Antibody replacements against a Microvirga DUF6894 domain-containing protein

Target, a DUF6894 domain-containing protein from Microvirga: MPRFYFAIQGLSVTEELGQIDLPNRTAAHDEALKAARAYRAALSRENMDPAHFAVVFDQRHRVVEVISFREV

Starting antibody Fv, numbered sequentially along its heavy (H:) and light (L:) chains: VH: QVQLVQSGAEVKKPGASVKVSCKASGYTFTDGYMHWVRQAPGQGLEWMGWINPNSGDTNYAQKFQGRVTMTRDTSISTAYMELSRLRSDDTAVYYCARDRDGSSYLLSMLFAYWGQGTLVTVSS VL: DIQMTQSPSSLSASVGDRVTITCRASQSILELLNWYQQKPGKAPKLLIYAASKLESGVPSRFSGSGSGTDFTLTISSLQPEDFATYYCQQTFNTPFTFGQGTKVEIK

The predicted pose of the binder on its target:
């Protein structure tokens, strides 16, 4: 099962969320979307603008998903 | 106090192989990736690949796939890069490099510490 | 592969000048860009990571900005020890590619 690496990337924030073995890129997209929604909710409680991205890397360090917080 | 000490300069003929070593000290060797980067005389920097010293897993730039082998010996905290079927355009300084913090995947892609470089000259 | 193009290739400036070096990626790399300084005969030294974050021990006259495809390294007041070649590097995708370098010479 392929391994995917998840991070939040923003102007003041780079945060690694961890790694997950998932069957395919579609599953990785769904997990990234969940992470983006949860993190954006935390930013909104602090009244901070969401200029952030959920980013997913594969095992060769290639970006396979980018989800803007503005899209969630 | 992190140090990366590389093996000495080498002169090779076309078709030969070279193996460069990089001995690490001042940190836990298996934490974080070891990268290899080369620089031809008067030219820019070119990433060759990495090895994860903990697992031995490697990731090579496509340009070097089939000619490069990266290995390590954890008992002596040493990484190795071997390049085979050498050509004159492989003449370069070869560097090992690593991140400051081995606990973070994303930070493993920061080249905070570098070896002194190893000149490999390939000539007829 | 992501191509990184630096501008200018070289420049001459006086001590105290503001120096600006640009780096352009062939596709968006978000903010996954590093800057390195290299002096003749030495290994590169990390200056800036994540486009704008200053590495520990690097003087505050160095700053980085940008996101997406266009990035800038600025030296606010050039010092004699800043004579070097500067490289950008993307870490968005392997292979990690460097710009061709910008040589900064002191007049």
């Amino acid at each position: 099962m392929p391994r995917f690496y998840f991070a939040i990337q923003g102007l003041s924030v780079t945060e690694e969320l961890g790694q997950i073995d998932l069957p395919n890129r579609t599953a990785a997209h769904d997990e990234a979307l969940k992470a983006a929604r949860a993190y954006r909710a935390a930013l909104s409680r602090e009244n901070m603008d969401p200029a952030h991205f959920a980013v997913v890397f594969d095992q060769r360090h290639r970006v396979v998903e980018v989800i803007s917080f503005r899209e969630v | 106090q992190v140090q990366l000490v590389q093996s000495g300069a080498e002169v090779k003929k076309p078709g030969a192989s070279v193996k460069v070593s990089c001995k690490a000290s001042g940190y836990t060797f298996t934490d974080g990736y070891m990268h290899w980067v080369r620089q031809a005389p008067g030219q820019g920097l070119e990433w060759m690949g990495w090895i994860n010293p903990n697992s031995g897993d490697t990731n090579y730039a496509q340009k070097f796939q089939g000619r490069v082998t990266m290995t390590r010996d954890t008992s002596i905290s040493t990484a190795y890069m071997e390049l085979s079927r050498l050509r004159s355009d492989d003449t370069a300084v070869y560097y090992c490099a690593r991140d400051r913090d081995g606990s973070s995947y994303l930070l493993s892609m920061l080249f905070a510490y570098w070896g002194q470089g190893t000149l490999v000259t390939v000539s007829s | 592969d992501i191509q990184m193009t630096q501008s200018p290739s070289s420049l001459s400036a006086s001590v105290g000048d503001r120096v600006t070096i640009t780096c352009r990626a062939s596709q968006s790399i978000l903010e996954l860009l590093n800057w390195y300084q290299q002096k003749p005969g030495k290994a590169p030294k990390l200056l800036i990571y994540a486009a704008s974050k200053l590495e520990s021990g690097v003087p505050s006259r160095f700053s980085g900005s940008g996101s997406g495809t266009d990035f800038t390294l600025t030296i606010s007041s050039l010092q004699p020890e800043d004579f070097a070649t500067y490289y950008c590097q993307q870490t968005f995708n392997t292979p990690f590619t460097f710009g061709q370098g910008t040589k900064v010479e002191i007049k």

Every structure here, and every gain, loss or lack of change, was estimated by computation rather than measured.

1. The first candidate carried L:N93Y in CDR-L3. The asparagine had rested against target Arg62 and hydrogen-bonded to the backbone of target Val63. Relative to the starting design, the initial reference, this replacement was expected to hurt badly. No reliable pose emerged. Tyrosine probably could not reproduce a short amide's bond to the backbone, and its ring may have crowded the loop.

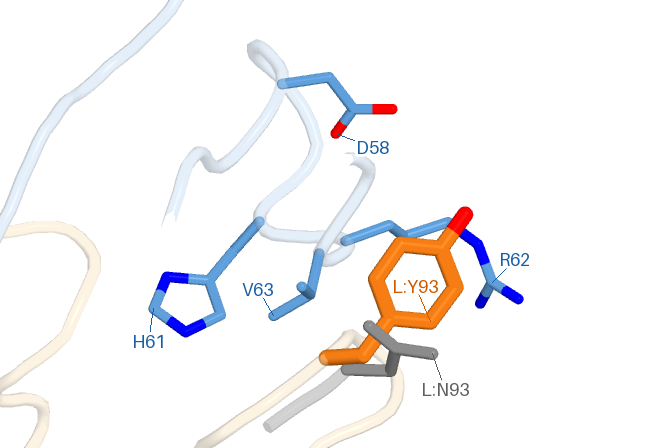
L:N93Y overlaid on the reference pose near target His61, Arg62 and Val63, with the old side chain gray, the new one orange and target residues blue. The close-ups each come from a single predicted structure, whose polar contacts are dashed; the discussion ignores those that don't recur across predictions.

2. L:L32Y changed a CDR-L1 leucine that lay against Phe57, on a target strand. The replacement was expected to help, and this candidate became the reference. Tyrosine kept the Phe57 contact and also packed against and hydrogen-bonded to target Gln9. A ring tipped with a hydroxyl plausibly suited this meeting of aromatic and polar surface. Elsewhere, a backbone bond to target Arg60 passed from H:Tyr60 to H:Thr58, L:Asn93 gained packing on target Val63, and L:Leu30 lost touch with target Val55.

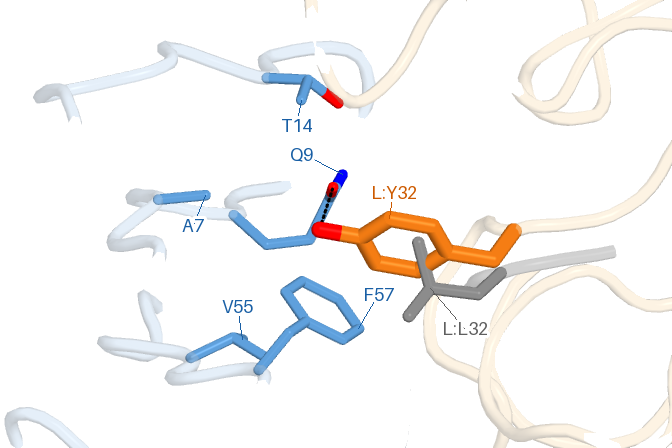
L:L32Y beside target Gln9, Val55 and Phe57.

3. L:E31Q removed the charge from a CDR-L1 glutamate that touched target Leu11 and hydrogen-bonded to the backbone of target Ser12. It was expected to hurt severely, so the reference stood. The complex could not be modelled with confidence, which left no contacts to explain why so conservative a replacement cost so much.

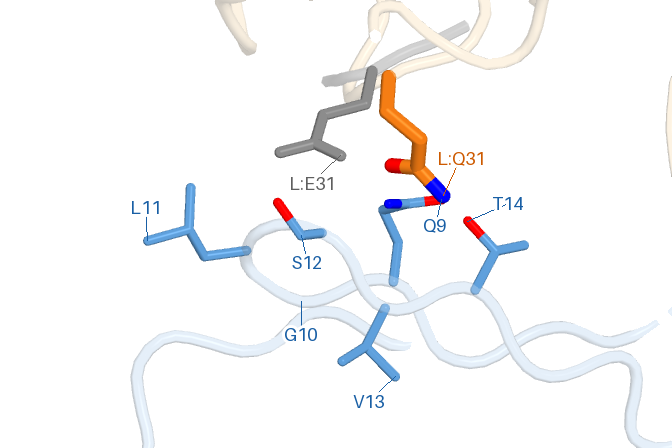
L:E31Q overlaid on the reference pose near target Gln9, Leu11 and Ser12.

4. In CDR-L2, L:S52N replaced a serine that only grazed target Ser12. This candidate was expected to help and took over as the reference, with L:Tyr32 retained. Asparagine formed a hydrogen bond to Ser12, suggesting that its extra length brought a polar group within reach of the target loop.

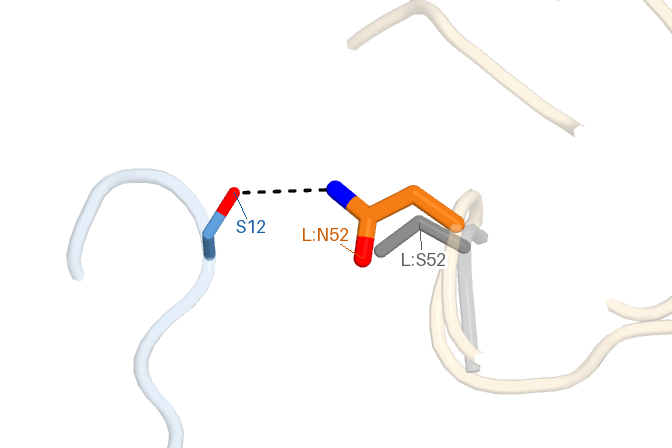
L:S52N beside target Ser12.

5. This candidate combined H:L106I, L:E31Q and L:Y32L. In CDR-H3, H:Leu106 had packed against target Glu16 and Phe57 and bonded to Glu16 through its backbone. L:Glu31 had engaged target Leu11 and Ser12, and L:Tyr32 target Gln9 and Phe57. Together the replacements were expected to hurt greatly, and none was kept. H:Ile106 preserved the leucine's contacts and added target Thr14, while L:Gln31 bonded to Gln9 and the Leu11 backbone. However, L:Leu32 no longer reached Gln9, H:Tyr105 lost its bond to target His61, and L:Asn52 switched from Ser12 to the Leu11 backbone. Undoing the helpful tyrosine probably contributed, though no single cause was isolated.

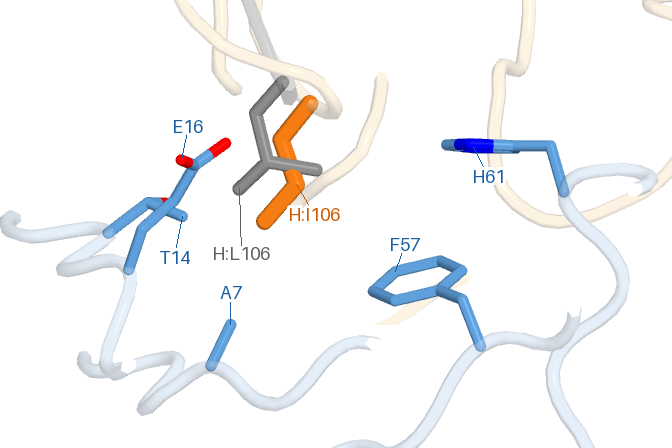
H:L106I among target Thr14, Glu16 and Phe57.

6. H:N59L altered a CDR-H2 asparagine that packed against target Arg60 and hydrogen-bonded to its backbone. The replacement was expected to hurt, and the reference was unchanged. Leucine maintained the packing, but its hydrocarbon side chain could not make the bond, and L:Asn93 also lost its packing on target Val63. These losses may have accounted for the decline in this background.

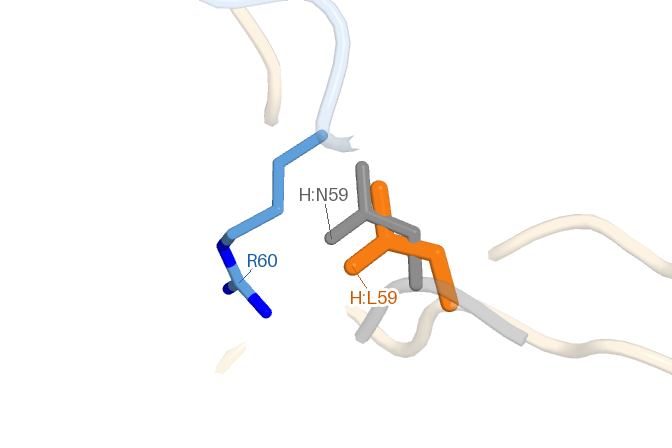
H:N59L beside target Arg60.

7. L:E31Q was tried alone again, now with L:Asn52 present. The glutamate still contacted target Leu11 and the backbone of target Ser12. Once more the replacement was expected to hurt a great deal, and it was discarded. No dependable pose was found, so the cause stayed unclear, but L:Asn52 was evidently not enough to accommodate the glutamine.

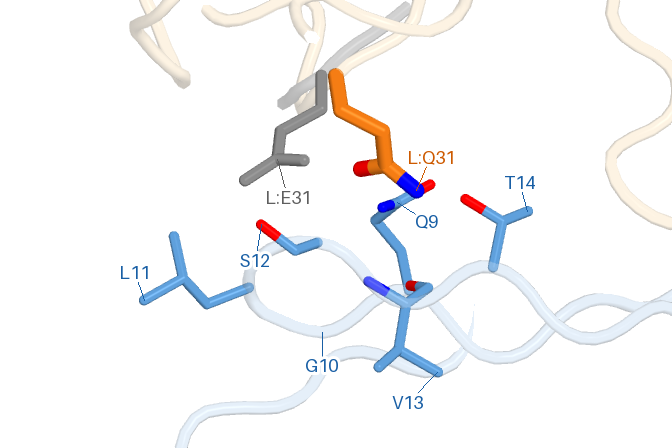
L:E31Q overlaid on the reference pose along the target stretch from Gln9 to Thr14.

8. L:E31Y, L:K53N and L:T94N came together. L:Glu31 and the CDR-L2 residue L:Lys53 had both bonded to the target Ser12 backbone. In CDR-L3, L:Thr94 had bonded to the target Arg60 backbone, packed against target His61, and used its own backbone to bond with His61 and target Arg62. The set was expected to hurt heavily and was dropped. It gave no trustworthy pose, perhaps because the grip on two separate target loops was disturbed at once.

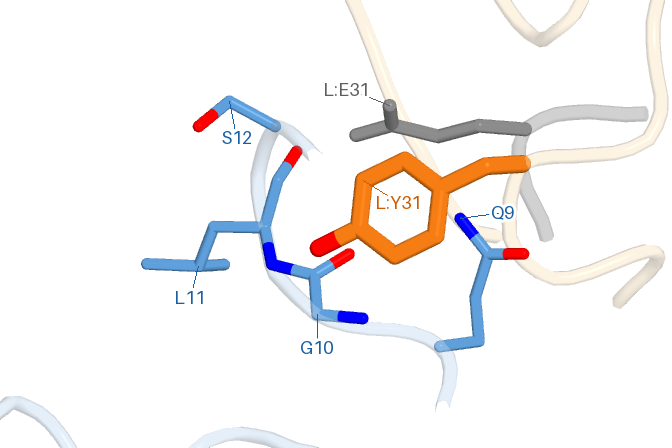
L:E31Y near target Gln9, Gly10, Leu11 and Ser12.

9. The next candidate carried H:N59W, H:Y105E and L:E31M. H:Asn59 had held target Arg60, and L:Glu31 the target's Leu11 and Ser12. H:Tyr105, in CDR-H3, had lain against target Tyr5, Phe57 and His61, hydrogen-bonding to His61 and, through its backbone, to target Glu16. Expected to hurt substantially, the combination was set aside. Its placement was uncertain. Exchanging a ring for a carboxylate among aromatic residues and near Glu16 was a plausible liability, although the other replacements could have mattered too.

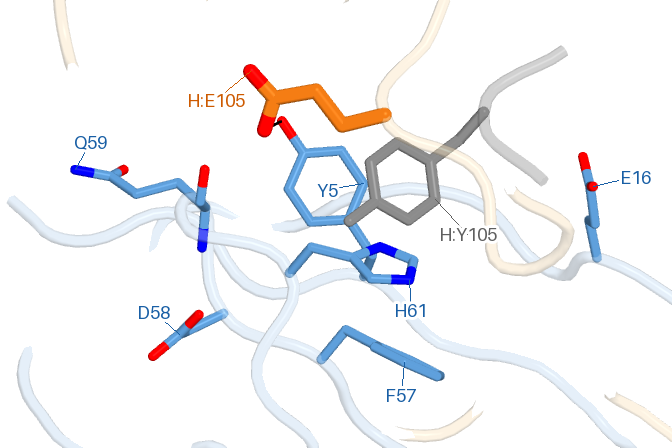
H:Y105E near target Tyr5, Glu16, Phe57 and His61.

10. H:F111A, L:N52T and L:T94L were made jointly. H:Phe111 in CDR-H3 had no consistent target contact, L:Asn52 bonded to target Ser12, and L:Thr94 gripped target Arg60 through Arg62. This candidate was expected to hurt sharply, leaving the reference in place. No convincing complex was obtained. Leucine lacked the threonine's hydroxyl, and removing the phenylalanine may have loosened the antibody's own packing, but these effects could not be separated.

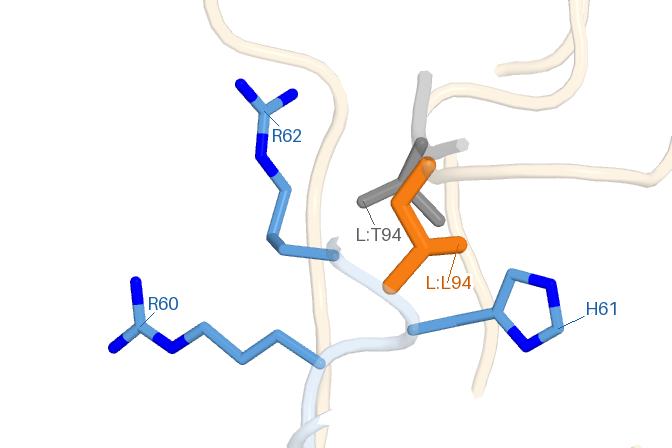
L:T94L overlaid on the reference pose beside target Arg60, His61 and Arg62.

11. L:N93T replaced the asparagine that now packed against target Arg62 and Val63 while bonding to the Val63 backbone. The replacement was expected to hurt badly and was not adopted. The pose was unreliable. Since both a large ring and a small hydroxyl side chain had fared poorly here, the position seemed to need the amide's particular reach and geometry.

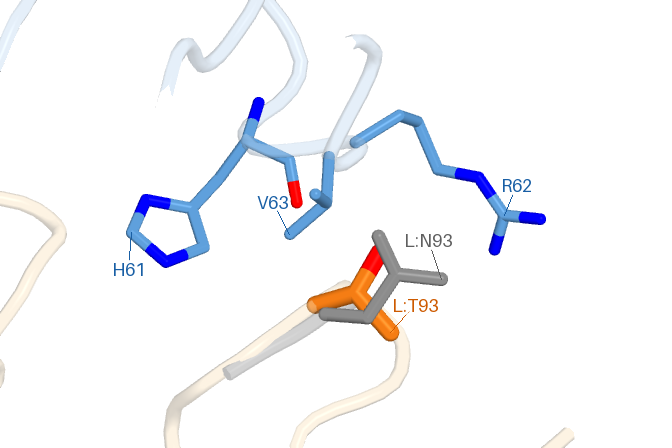
L:N93T overlaid on the reference pose beside target His61, Arg62 and Val63.

12. This candidate joined H:Y105R, L:Y32K and L:K53V. Both tyrosines had touched target Phe57, with H:Tyr105 also bonding to target His61 and L:Tyr32 to target Gln9. L:Lys53 had bonded to the target Ser12 backbone. The trio was expected to hurt severely, and the reference remained. The antibody could not be placed confidently. Two flexible, charged side chains were probably poor substitutes for rings around Phe57, and valine offered no side-chain hydrogen bond.

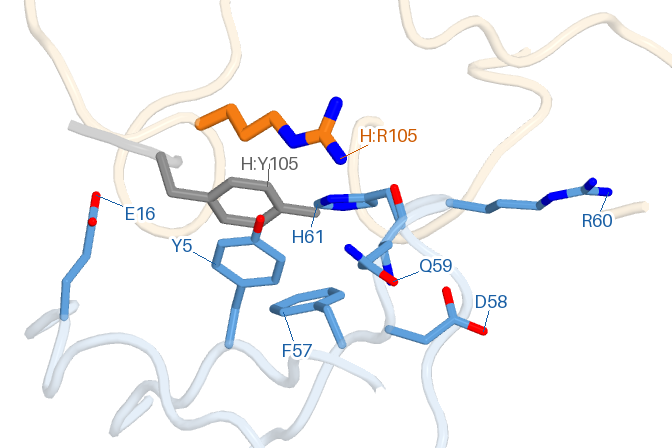
H:Y105R overlaid on the reference pose near target Tyr5, Phe57 and His61.

13. H:L106E, L:Y32F and L:N52F changed residues that had contacted, respectively, target Glu16 and Phe57, target Gln9 and Phe57, and target Ser12. As a group they were expected to hurt greatly, and all were rejected. No credible pose resulted. The new glutamate may have repelled Glu16, while neither phenylalanine could supply its predecessor's side-chain hydrogen bond. The share of each was unknown.

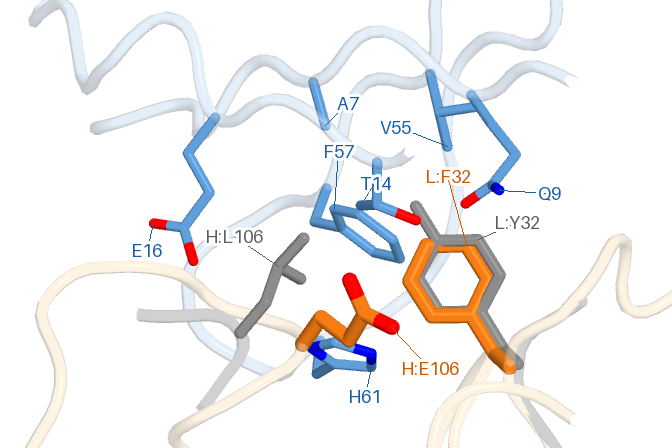
H:L106E and L:Y32F overlaid on the reference pose near target Gln9, Glu16 and Phe57.

14. L:L30M lengthened a CDR-L1 side chain that rested on target Gln9 and Phe53. It was expected to hurt by a wide margin and was not kept. Methionine retained both contacts and added target Val55 and Val66. However, L:Glu31 lost its hold on target Leu11 and Ser12, and L:Asn52 lost its Ser12 bond. The longer side chain may have shifted the light chain away from that loop, so that extra packing in one place cost more in another.

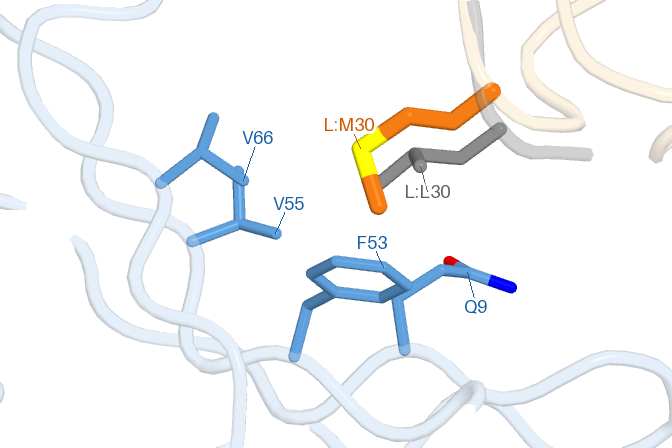
L:L30M among target Gln9, Phe53, Val55 and Val66.

15. H:Y105G removed the side chain that had nestled among target Tyr5, Phe57 and His61 and bonded to His61. This replacement was expected to hurt heavily, so the tyrosine stayed. No reliable binding arrangement was found. Glycine could in principle keep the backbone bond to target Glu16, but it probably left a gap and made CDR-H3 more flexible. Made alone, it gave the clearest evidence that this side chain mattered.

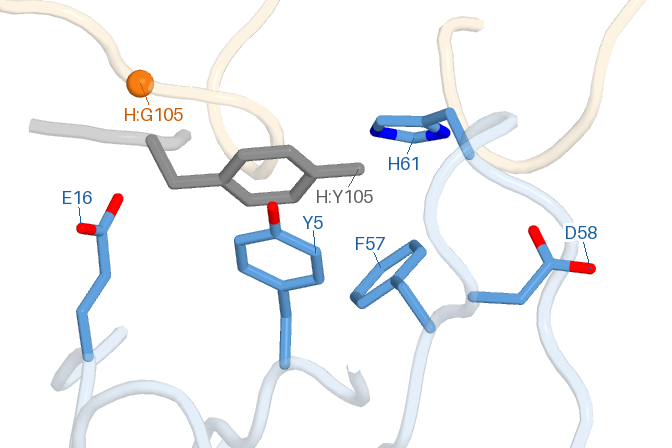
H:Y105G near target Tyr5, Glu16, Phe57 and His61.

16. H:Y33V, L:F92W and L:T94E were combined. H:Tyr33 in CDR-H1 had only brushed target Tyr5, L:Phe92 in CDR-L3 had packed against target Val63, and L:Thr94 had bonded along target Arg60 through Arg62. The candidate was expected to hurt markedly and went no further. Its pose was doubtful. Two larger side chains may have crowded the target loop despite glutamate's possible attraction to the arginines, though the heavy-chain replacement could also have contributed.

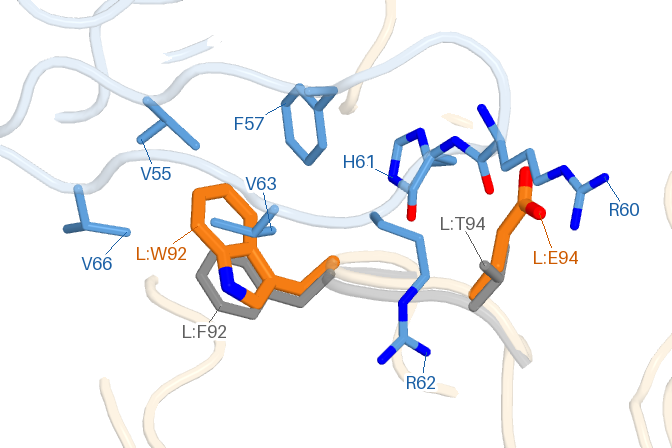
L:F92W and L:T94E overlaid on the reference pose along target Arg60 to Val63.

17. L:E31R, L:Y32W and L:T91S came next. L:Glu31 had contacted target Leu11 and Ser12, L:Tyr32 target Gln9 and Phe57, and L:Thr91 in CDR-L3 had bonded to target His61 through its backbone. Again the replacements were expected to hurt badly, and the reference held. No pose could be trusted. Reversing a charge and enlarging the adjacent ring may have spoiled the fit of CDR-L1, but the three effects were not separated.

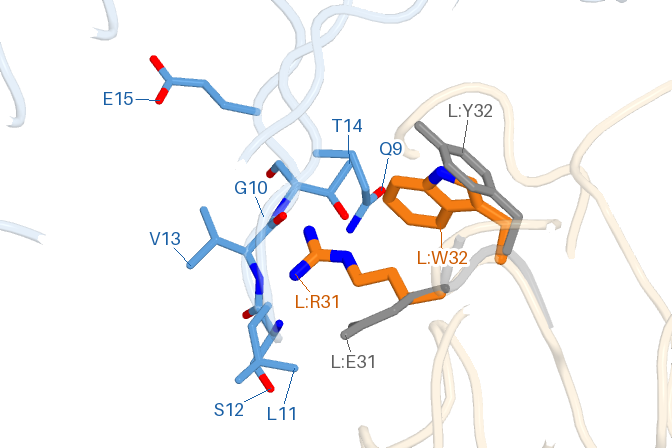
L:Y32W and L:E31R overlaid on the reference pose near target Gln9, Leu11 and Ser12.

18. This candidate carried H:N59L, H:L110I and L:E31Q. H:Asn59 had packed against and bonded to target Arg60, H:Leu110 in CDR-H3 had no lasting target contact, and L:Glu31 had engaged target Leu11 and Ser12. The combination was expected to help, and it became the reference. H:Leu59 kept only the packing, and H:Ile110 likewise made no steady contact. L:Gln31 packed against target Gln9 and Leu11 and bonded to the Leu11 backbone. L:Asn52 traded Ser12 for that same backbone, and L:Asn93 lost its packing on target Val63. The contacts did not explain why two replacements that were unfavorable alone succeeded in this set. H:Ile110 may have adjusted the antibody internally, but it was never tested alone.

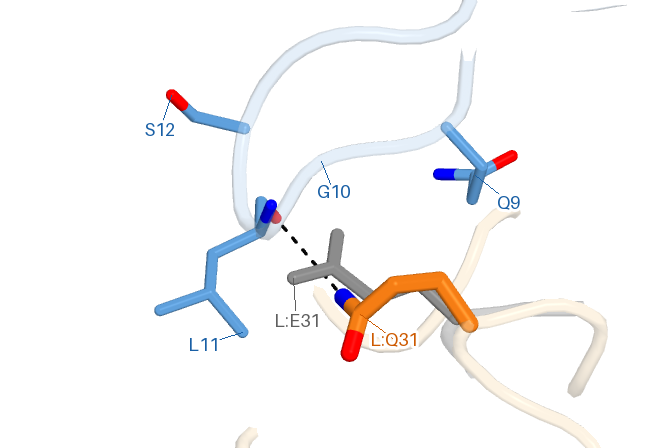
L:E31Q beside target Gln9, Gly10, Leu11 and Ser12.

Candidate 18 was the best overall, carrying L:L32Y, L:S52N, H:N59L, H:L110I and L:E31Q. Its modelled interface was confident, and together these replacements were expected to help greatly relative to the start.

Final sequence: VH: QVQLVQSGAEVKKPGASVKVSCKASGYTFTDGYMHWVRQAPGQGLEWMGWINPNSGDTLYAQKFQGRVTMTRDTSISTAYMELSRLRSDDTAVYYCARDRDGSSYLLSMIFAYWGQGTLVTVSS VL: DIQMTQSPSSLSASVGDRVTITCRASQSILQYLNWYQQKPGKAPKLLIYAANKLESGVPSRFSGSGSGTDFTLTISSLQPEDFATYYCQQTFNTPFTFGQGTKVEIK

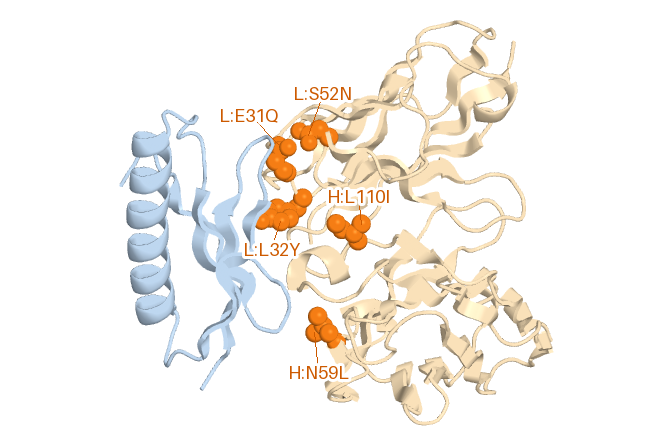
The final complex, with the target pale blue, the binder pale orange and side chains that differ from the start as orange spheres.

On this target, the predictions favored covering the strand surface around Phe57 with hydrophobic side chains, including rings able to hydrogen-bond. H:Tyr105 served target Tyr5 and His61, and L:Tyr32 served target Gln9. Beside them, H:Leu106 covered Phe57, L:Leu30 covered target Phe53, and H:Ser104 and the CDR-H3 backbone bonded to target Glu16.

At the target loop from Arg60 to Val63, the predictions favored retaining the compact polar residues L:Asn93 and L:Thr94 for backbone hydrogen bonds, flanked by packing from H:Trp50, H:Met109, L:Phe92 and L:Phe96. At the target's Leu11 and Ser12 loop, they favored polar side chains able to reach it, such as L:Asn52 and L:Lys53. L:Gln31 and H:Leu59 were favored only together and alongside H:Ile110.

The predictions argued against stripping the H:Tyr105 side chain, exchanging L:Asn93 for tyrosine or threonine, and lengthening L:Leu30 to methionine, which gained packing but lost loop contacts. Charged replacements around target Phe57 also looked unfavorable, although that evidence came only from combinations.